# Side-chain changes in a nanobody designed against a HEPN domain protein

## The target and its site

The target was a HEPN domain-containing protein from the Bacteroidota/Chlorobiota group, and the sequence used may represent one domain of it. The site was a largely helical surface, rich in aspartate and glutamate, with a few nonpolar side chains among them and a short loop at one side.

Target sequence: MSEVQERLQTARRRLDAAQCLHRNEFESDAINRLYFGVLESARALLLLRDLTPKTHKGTGMKLGQHFQNDVEVGLLTKLRQNREEADYDLWNPSSDEVEMWLGRADEFVDASAHIVGRE

Starting nanobody sequence: QVQLVESGGGMVQPGGSLRLSCAASGFTFKDYSMSWVRRAPGKGPEWVSTIGWFKGRTYYADSVKGRFTISRDNAKNTLYLQMNSLKPEDTALYYCARVRRTSRDVDGLSHWGQGTQVTVSS

Here is the predicted structure of the unmutated complex.
């Protein structure tokens, strides 16, 4: 199994964990798993281009430069912001909001897997 | 309160066409991927099609590819399914569903409508 495929498998496992947390009403923890799942998927995509940026900001910037028409590149930043607000402000996102993020994260990972499979 | 109300079902001959509609309310429709699911008599639910959030990408079960077209109108909070070249095996109760995950099966769906009946027979 290639490193690209291993990262996608990890991304899917993290989304599965997020769904489990969401079903049990651990919504801020679900957001955390969504963020790190999308991050791994973004890293898999960038690895197709031999890119391994060292920071989350660098990852987002390179993702936008190379894949802006393929995946929701802003999702990584939005999930990071939601994770930080939940941790810092003791704020819990609503169940409906987490369901929205889960759907968008899953779409991101699905699109990433499609790109990886054709290349 | 999330509400999904399907319409447009009916009886049609093989080879015919129908257009299903789903009126959505109680949530920000444009922020969610949406699916059609069907339940044939005596069978479990079967995923039919999904329209994604990102760029309105569409996905279809193999059994309906080339015959069915999913679409949405975010200004009207409405999801559509255009069904062409209908076959007796398309006979089912058709549901509109809000997507929790885009796994292209029924396990990723959180809210369902009541369904609209489609019957394809002579």
């Amino acid at each position: 199994m290639s490193e690209v495929q291993e990262r996608l498998q990890t991304a899917r496992r993290r989304l599965d964990a997020a769904q489990c947390l969401h079903r049990n009403e651990f919504e801020s923890d679900a957001i955390n798993r969504l963020y790190f799942g999308v991050l791994e998927s973004a890293r898999a995509l960038l690895l197709l281009r031999d890119l391994t940026p060292k920071t989350h900001k660098g990852t987002g910037m390179k993702l936008g430069q190379h894949f802006q028409n393929d995946v929701e590149v802003g999702l990584l930043t939005k999930l990071r912001q939601n994770r930080e607000e939940a941790d810092y402000d003791l704020w819990n996102p609503s169940s409906d909001e987490v369901e929205m993020w889960l759907g968008r994260a899953d779409e991101f990972v699905d699109a990433s897997a499609h790109i990886v499979g054709r290349e | 309160q999330v509400q999904l109300v399907e319409s447009g079902g009916g009886m049609v001959q093989p080879g015919g066409s129908l257009r299903l509609s789903c009126a959505a309310s109680g949530f920000t429709f444009k922020d969610y991927s949406m699916s059609w699911v069907r339940r044939a008599p005596g069978k479990g639910p079967e995923w039919v099609s999904t329209i994604g959030w990102f760029k309105g990408r569409t996905y279809y079960a193999d059994s309906v590819k080339g015959r069915f077209t999913i679409s949405r109108d975010n200004a009207k909070n409405t999801l559509y399914l255009q069904m062409n070249s209908l076959k007796p095996e398309d006979t089912a109760l058709y549901y509109c569903a809000r997507v929790r995950r885009t796994s292209r099966d029924v396990d990723g769906l959180s809210h369902w409508g009541q369904g609209t009946q489609v019957t394809v027979s002579s």

All structures were computed, and every ranking of binding came from a prediction of the interface, with nothing measured. Residues are numbered sequentially along each chain, not by an antibody numbering scheme.

In the starting model, the binder's CDR1 loop lay near target Asp96, Met100 and Glu107. CDR2 covered the target stretch from Asn69 to Glu72 and also reached Glu107. CDR3 followed the target helix from Asp96 to Asp110 and extended to the helix carrying Asp16 and Gln19. Each variant was made from the best design so far, called the parent, and ranked against it.

## CDR3 between the target helices

The first variant, with tyrosine in place of binder Arg100, ranked higher than the starting design. The arginine had rested against target Glu99 and Leu102, with a hydrogen bond between its backbone and that of Gly103. Tyrosine preserved these contacts, reached target Gln19 and formed a hydrogen bond to Arg23. A neutral ring with a hydroxyl probably suited the neighbourhood of Arg23 better than another positive charge. This variant became the parent.

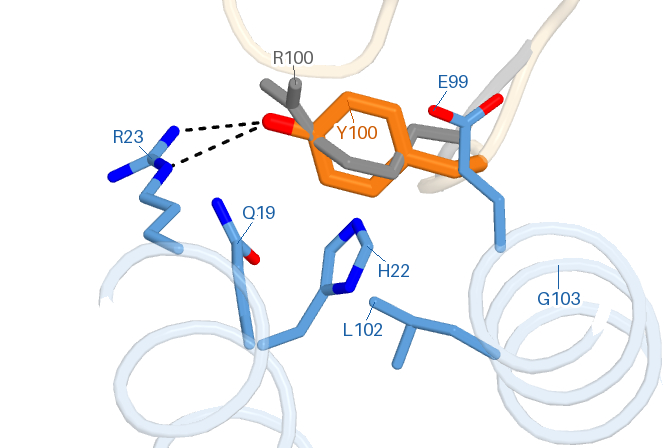
Tyrosine (orange) in place of binder Arg100 (gray), with target Gln19, Arg23, Glu99, Leu102 and Gly103 in blue. Only one of the repeated predictions is pictured each time, with dashes for its possible hydrogen bonds; the text follows the consensus of the predictions, so the two can differ.

## The acidic helix and the stretch around target Val71

The next variant combined arginine in place of binder Ser33, tyrosine in place of Phe54 and leucine in place of Arg98, and it ranked far lower. In the parent, Ser33 hydrogen-bonded to target Glu107, Phe54 lay along target residues 69 to 72, and Arg98 formed salt bridges with target Asp96 and Glu99. The variant could not be placed reliably on the target, so its contacts were unknown. Crowding at position 33 and lost charge pairing at 98 were plausible causes, but no single change could be blamed.

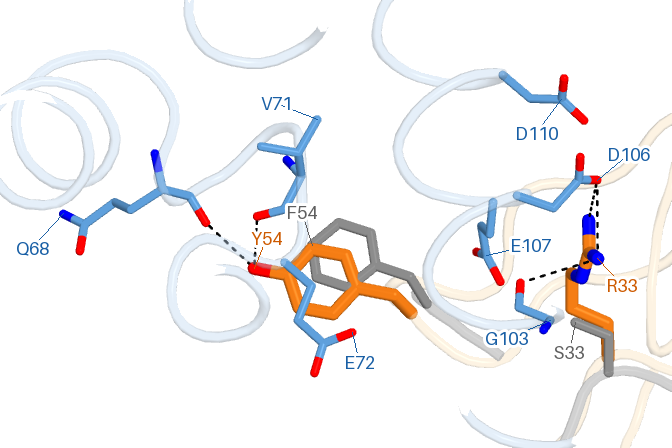
Tyrosine in place of binder Phe54 and arginine in place of Ser33, with target Val71, Glu72, Asp106 and Glu107.

Glycine in place of binder Ser110, in CDR3, left the ranking about level. The serine had hydrogen-bonded to target Glu99, which glycine only grazed. That bond apparently contributed little, as is common where water can replace a polar partner. The parent kept its serine.

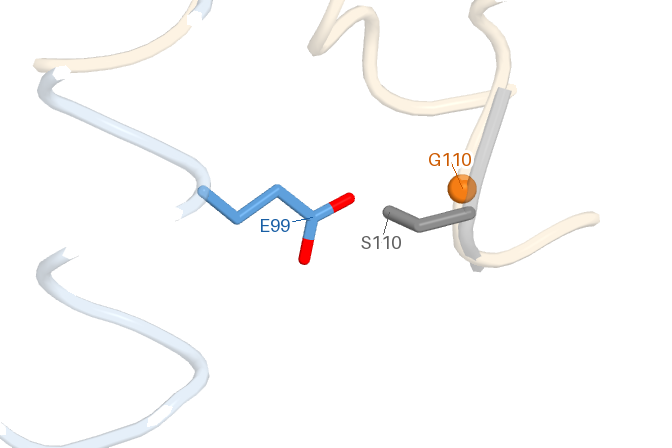
Glycine in place of binder Ser110, beside target Glu99.

With methionine in place of binder Phe54, in CDR2, the design ranked lower. The ring had covered target Asn69, Asp70, Val71 and Glu72, while the residue's backbone hydrogen-bonded to Glu107. Methionine retained only the contacts with Val71 and Glu72. Other contacts shifted both ways: binder Lys55 gained a bond to the backbone of target Asn69, for example, while binder Arg57 lost its bond to that of Asp70. A flexible chain seemed a poor substitute for a flat ring here, and Phe54 stayed.

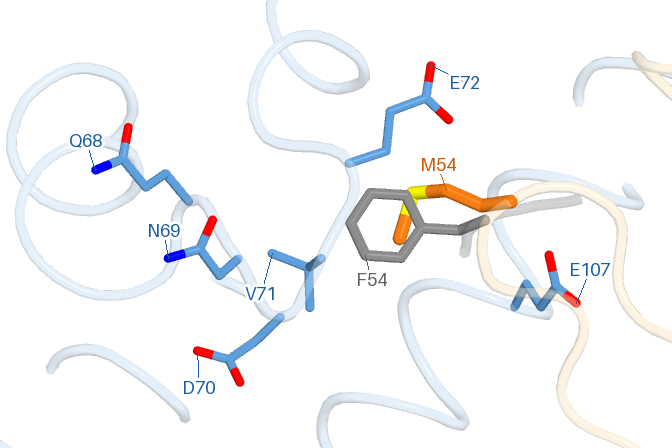
Methionine in place of binder Phe54, with target Asn69, Asp70, Val71, Glu72 and Glu107.

## CDR3 around target Asp106

Phenylalanine in place of binder Thr102 ranked far higher. In the parent, this residue's contact was a hydrogen bond from its backbone to target Asp106. Phenylalanine kept the bond and laid its ring against target Asp106, Glu107 and Asp110, while binder Tyr100 gained a hydrogen bond to target Gln19. Acidic side chains have nonpolar carbons beneath their charged tips, and covering these may explain the gain. The change was carried forward.

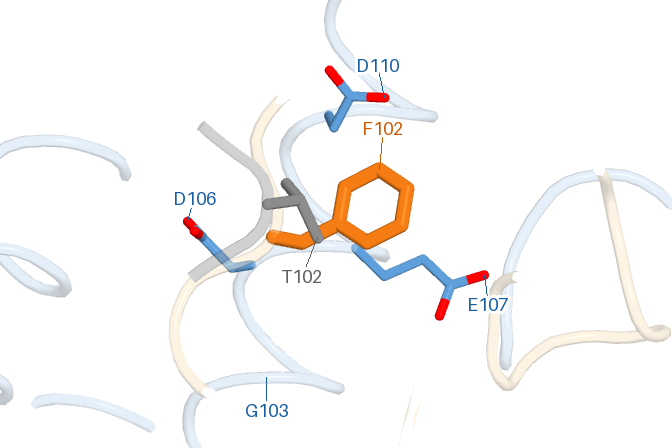
Phenylalanine in place of binder Thr102, with target Gly103, Asp106, Glu107 and Asp110.

Asparagine in place of binder Arg101 ranked lower than this new parent. Arginine had spanned the helices, forming salt bridges with target Asp16 and Asp106, hydrogen-bonding to Gln19 and lying against Leu15 and Leu102. The shorter, neutral asparagine reached only Gln19, and binder Tyr100 lost its hydrogen bond to that residue. The loss of both reach and charge was the likely cause, and the arginine was retained.

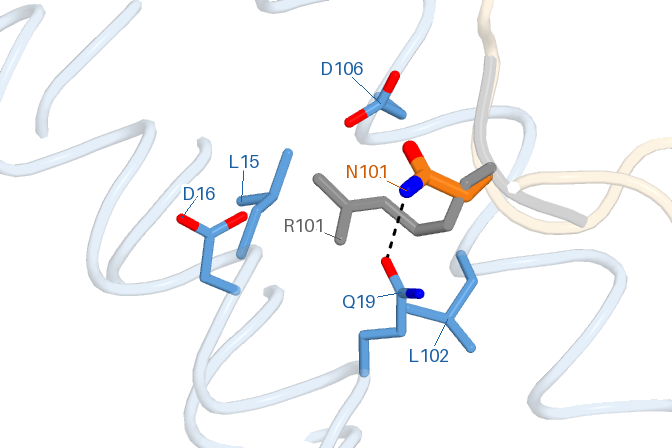
Asparagine in place of binder Arg101, with target Leu15, Asp16, Gln19, Leu102 and Asp106.

A variant carrying methionine in place of binder Tyr59, lysine in place of Arg101 and leucine in place of Phe102 ranked far lower. Tyr59 had only brushed target Glu107, and methionine made no lasting contact. Lysine touched target Asp106 but, despite its charge, did not reproduce the arginine's salt bridges. Leucine kept the backbone bond to Asp106, though its side chain covered only Glu107 and Asp110. Binder Arg104 also lost its salt bridge with target Asp110. The contacts pointed toward the CDR3 changes without separating their effects, and the parent stood.

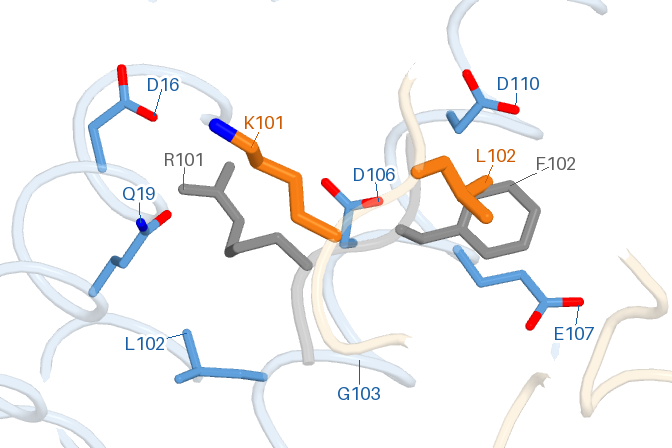
Lysine in place of binder Arg101 and leucine in place of Phe102, with target Asp16, Gln19, Asp106, Glu107 and Asp110.

## CDR1 and CDR2 near target Met100 and Glu107

Together, phenylalanine in place of binder Tyr32, alanine in place of Ser33 and serine in place of Trp53 ranked higher. Phe32 stayed against target Met100 but lacked the tyrosine's bond to the backbone of Asp96, and Ala33 gave up the hydrogen bond to target Glu107. Ser53 lost the tryptophan's contacts with target Glu72 and Arg104, but kept its backbone bond to Glu107 and added one from its hydroxyl.

Elsewhere, binder Asp31 gained a salt bridge with target Arg104, while the binder's own Arg104 lost its pairing with target Asp110. Removing the bulky indole may have let Asp31 approach the target arginine, although the gain could not be assigned to one change. All three passed into the new parent.

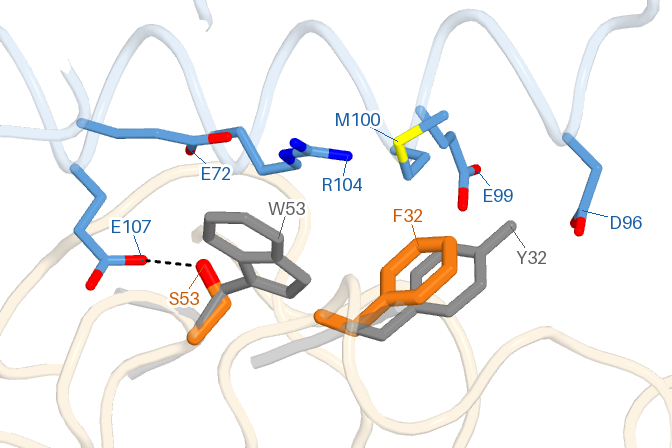
Serine in place of binder Trp53 and phenylalanine in place of Tyr32, with target Glu72, Asp96, Met100, Arg104 and Glu107.

## The helical face from target Asp16 to Met100

Threonine in place of binder Arg101 ranked far lower and was not kept. Of the arginine's network, only contact with target Gln19 survived, without its hydrogen bond. Binder Tyr100 also drew away from target Leu102. A short, branched, uncharged side chain appeared unable to link target Asp16 and Asp106.

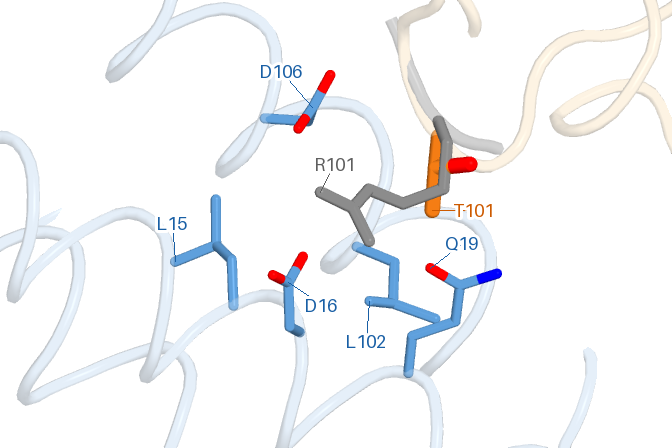
Threonine in place of binder Arg101, with target Leu15, Asp16, Gln19, Leu102 and Asp106.

Putting tyrosine back in place of binder Phe32 made no clear difference to the ranking. Either ring sat against target Met100. The hydroxyl restored the bond to the backbone of target Asp96, but binder Arg98 lost its salt bridge to that residue, so the effects may have cancelled. This suggested that the earlier three-change gain owed more to position 33, position 53 or both. Phe32 remained in the parent.

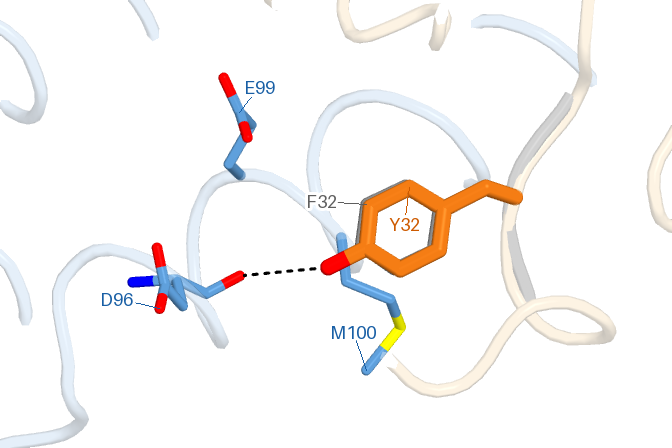
Tyrosine in place of binder Phe32, with target Asp96, Glu99 and Met100.

## The CDR2 and CDR3 sides of the site

A charge reversal in CDR2, glutamate in place of binder Arg57, ranked about the same as the parent. Arginine had leaned on target Asp70 and hydrogen-bonded to its backbone, whereas glutamate found no stable partner. Binder Phe54 also lost contact with target Asn69 and Asp70. In possible compensation, binder Lys55 bonded to the backbone of target Asn69, and binder Arg104 paired again with target Asp110. Arg57 thus seemed dispensable, but the change was not adopted.

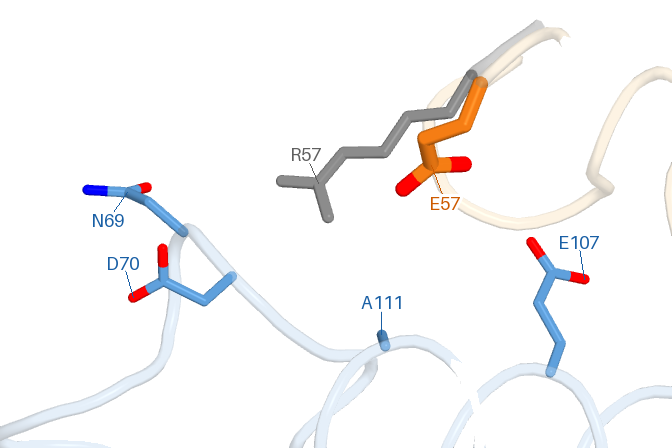
Glutamate in place of binder Arg57, with target Asn69, Asp70, Glu107 and Ala111.

The variant with histidine in place of binder Arg101 ranked far lower. Histidine hydrogen-bonded to target Gln19 and Asp106, but the salt bridges and the contacts with Leu15 and Leu102 disappeared. As with threonine, binder Tyr100 lost its contact with target Leu102. Hydrogen bonds from a shorter, mostly neutral side chain apparently could not replace arginine's charged span, and the parent was unchanged.

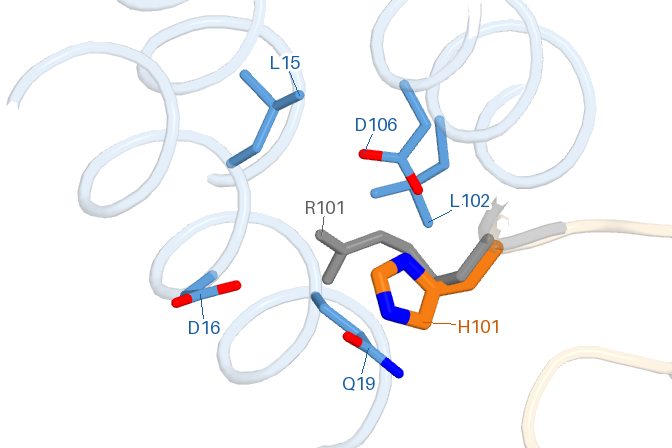
Histidine in place of binder Arg101, with target Leu15, Asp16, Gln19, Leu102 and Asp106.

Tyrosine in place of binder Phe54, arginine in place of Lys55 and phenylalanine in place of Arg98 jointly ranked far lower. Tyr54 kept most of the original ring's contacts and added hydrogen bonds to the backbone of target Gln68 and Val71. Arg55 stayed against target Asn69 and gained a bond to it. Phe98, however, had no persistent contact, where arginine had formed salt bridges with target Asp96 and Glu99. That loss was the likeliest cause, but position 98 was never changed alone, and both variants that altered it also carried Tyr54. None of these changes was kept.

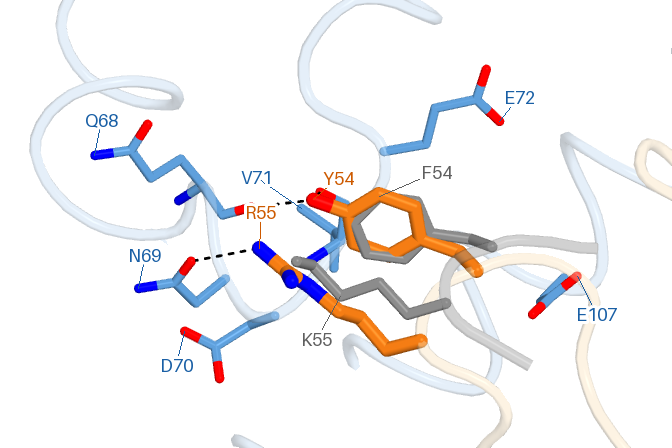
Tyrosine in place of binder Phe54 and arginine in place of Lys55, with target Gln68, Asn69, Asp70, Val71 and Glu72.

On its own, histidine in place of binder Phe54 ranked far lower. It hydrogen-bonded to target Glu72 and touched target Arg104, but left Asn69, Asp70 and Val71 and lost the backbone bond to Glu107. New contacts from binder Lys55 to target Gln68 and Val71 did not make up the difference. As with methionine, reduced coverage of this stretch and the missing Glu107 bond offered an explanation. Phe54 was retained.

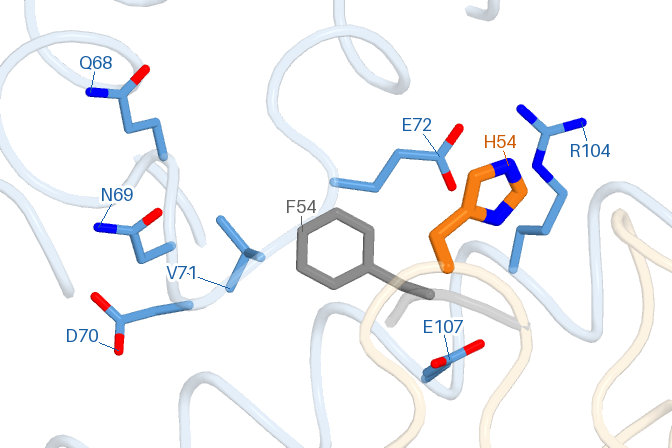
Histidine in place of binder Phe54, with target Asn69, Asp70, Val71, Glu72, Arg104 and Glu107.

Leucine in place of binder Phe32, alanine in place of Arg57 and alanine in place of Arg101 gave a variant that ranked far lower. Leu32 still met target Met100 and also reached Gly103, while Ala57 lost hold of target Asp70. Ala101 only skimmed target Gln19 and Asp106, and neighbouring binder Tyr100 lost its backbone bond to target Gly103. Since single changes had been tolerated at positions 32 and 57 but not at 101, removal of Arg101 probably accounted for much of the fall.

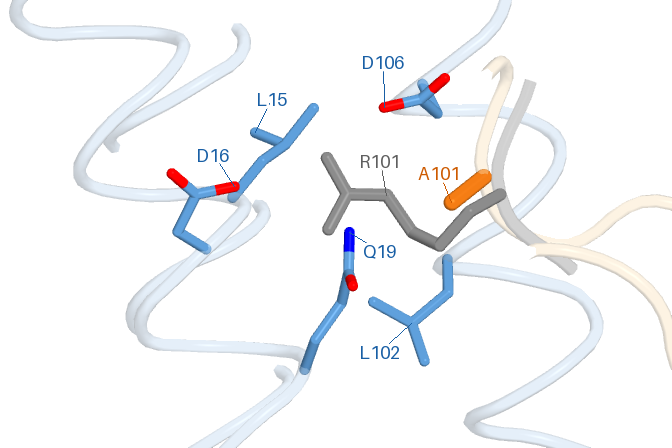
Alanine in place of binder Arg101, with target Leu15, Asp16, Gln19, Leu102 and Asp106.

## The whole interface

The best design overall carried phenylalanine in place of Tyr32, alanine in place of Ser33, serine in place of Trp53, tyrosine in place of Arg100 and phenylalanine in place of Thr102. It ranked far higher than the starting nanobody, and its interface was predicted with confidence.

Final nanobody sequence: QVQLVESGGGMVQPGGSLRLSCAASGFTFKDFAMSWVRRAPGKGPEWVSTIGSFKGRTYYADSVKGRFTISRDNAKNTLYLQMNSLKPEDTALYYCARVYRFSRDVDGLSHWGQGTQVTVSS

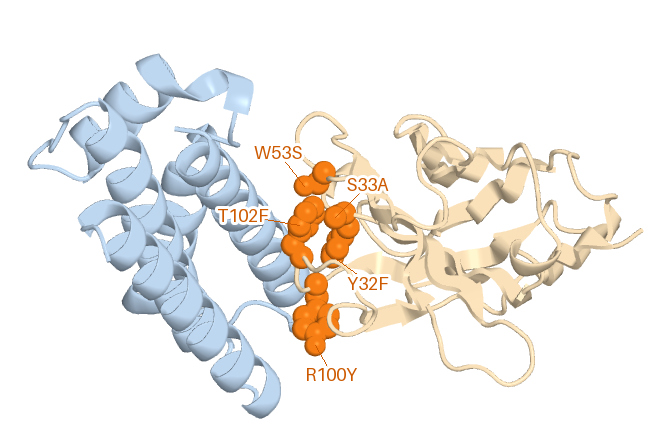
The whole final complex, with the target in pale blue, the binder in pale orange and the side chains that differ from the start as orange spheres.

Against this target, the predictions favored a CDR3 with an arginine between two aromatic residues. Binder Tyr100 covered target Gln19, Glu99 and Leu102, binder Arg101 linked target Asp16 and Asp106, and binder Phe102 lay across target Asp106, Glu107 and Asp110. Although the site was acidic, positive charge was not preferred everywhere: tyrosine outranked arginine at binder position 100, and glutamate matched it at 57.

In CDR2, the predictions favored phenylalanine at position 54, spread over target residues 69 to 72 with its backbone bonded to Glu107. Small residues at binder positions 33 and 53, with a hydroxyl at 53 for target Glu107, were favored as part of a combined change. Keeping binder Arg98 opposite target Asp96 and Glu99 also appeared preferable, again only on the evidence of combined changes. Binder position 32 accepted phenylalanine or tyrosine, and position 110 accepted serine or glycine.

The changes to avoid, for predicted binding, were shorter or neutral residues at binder position 101 and methionine or histidine at 54. A new hydrogen bond at either position did not offset the loss of broad surface contact or well-placed salt bridges.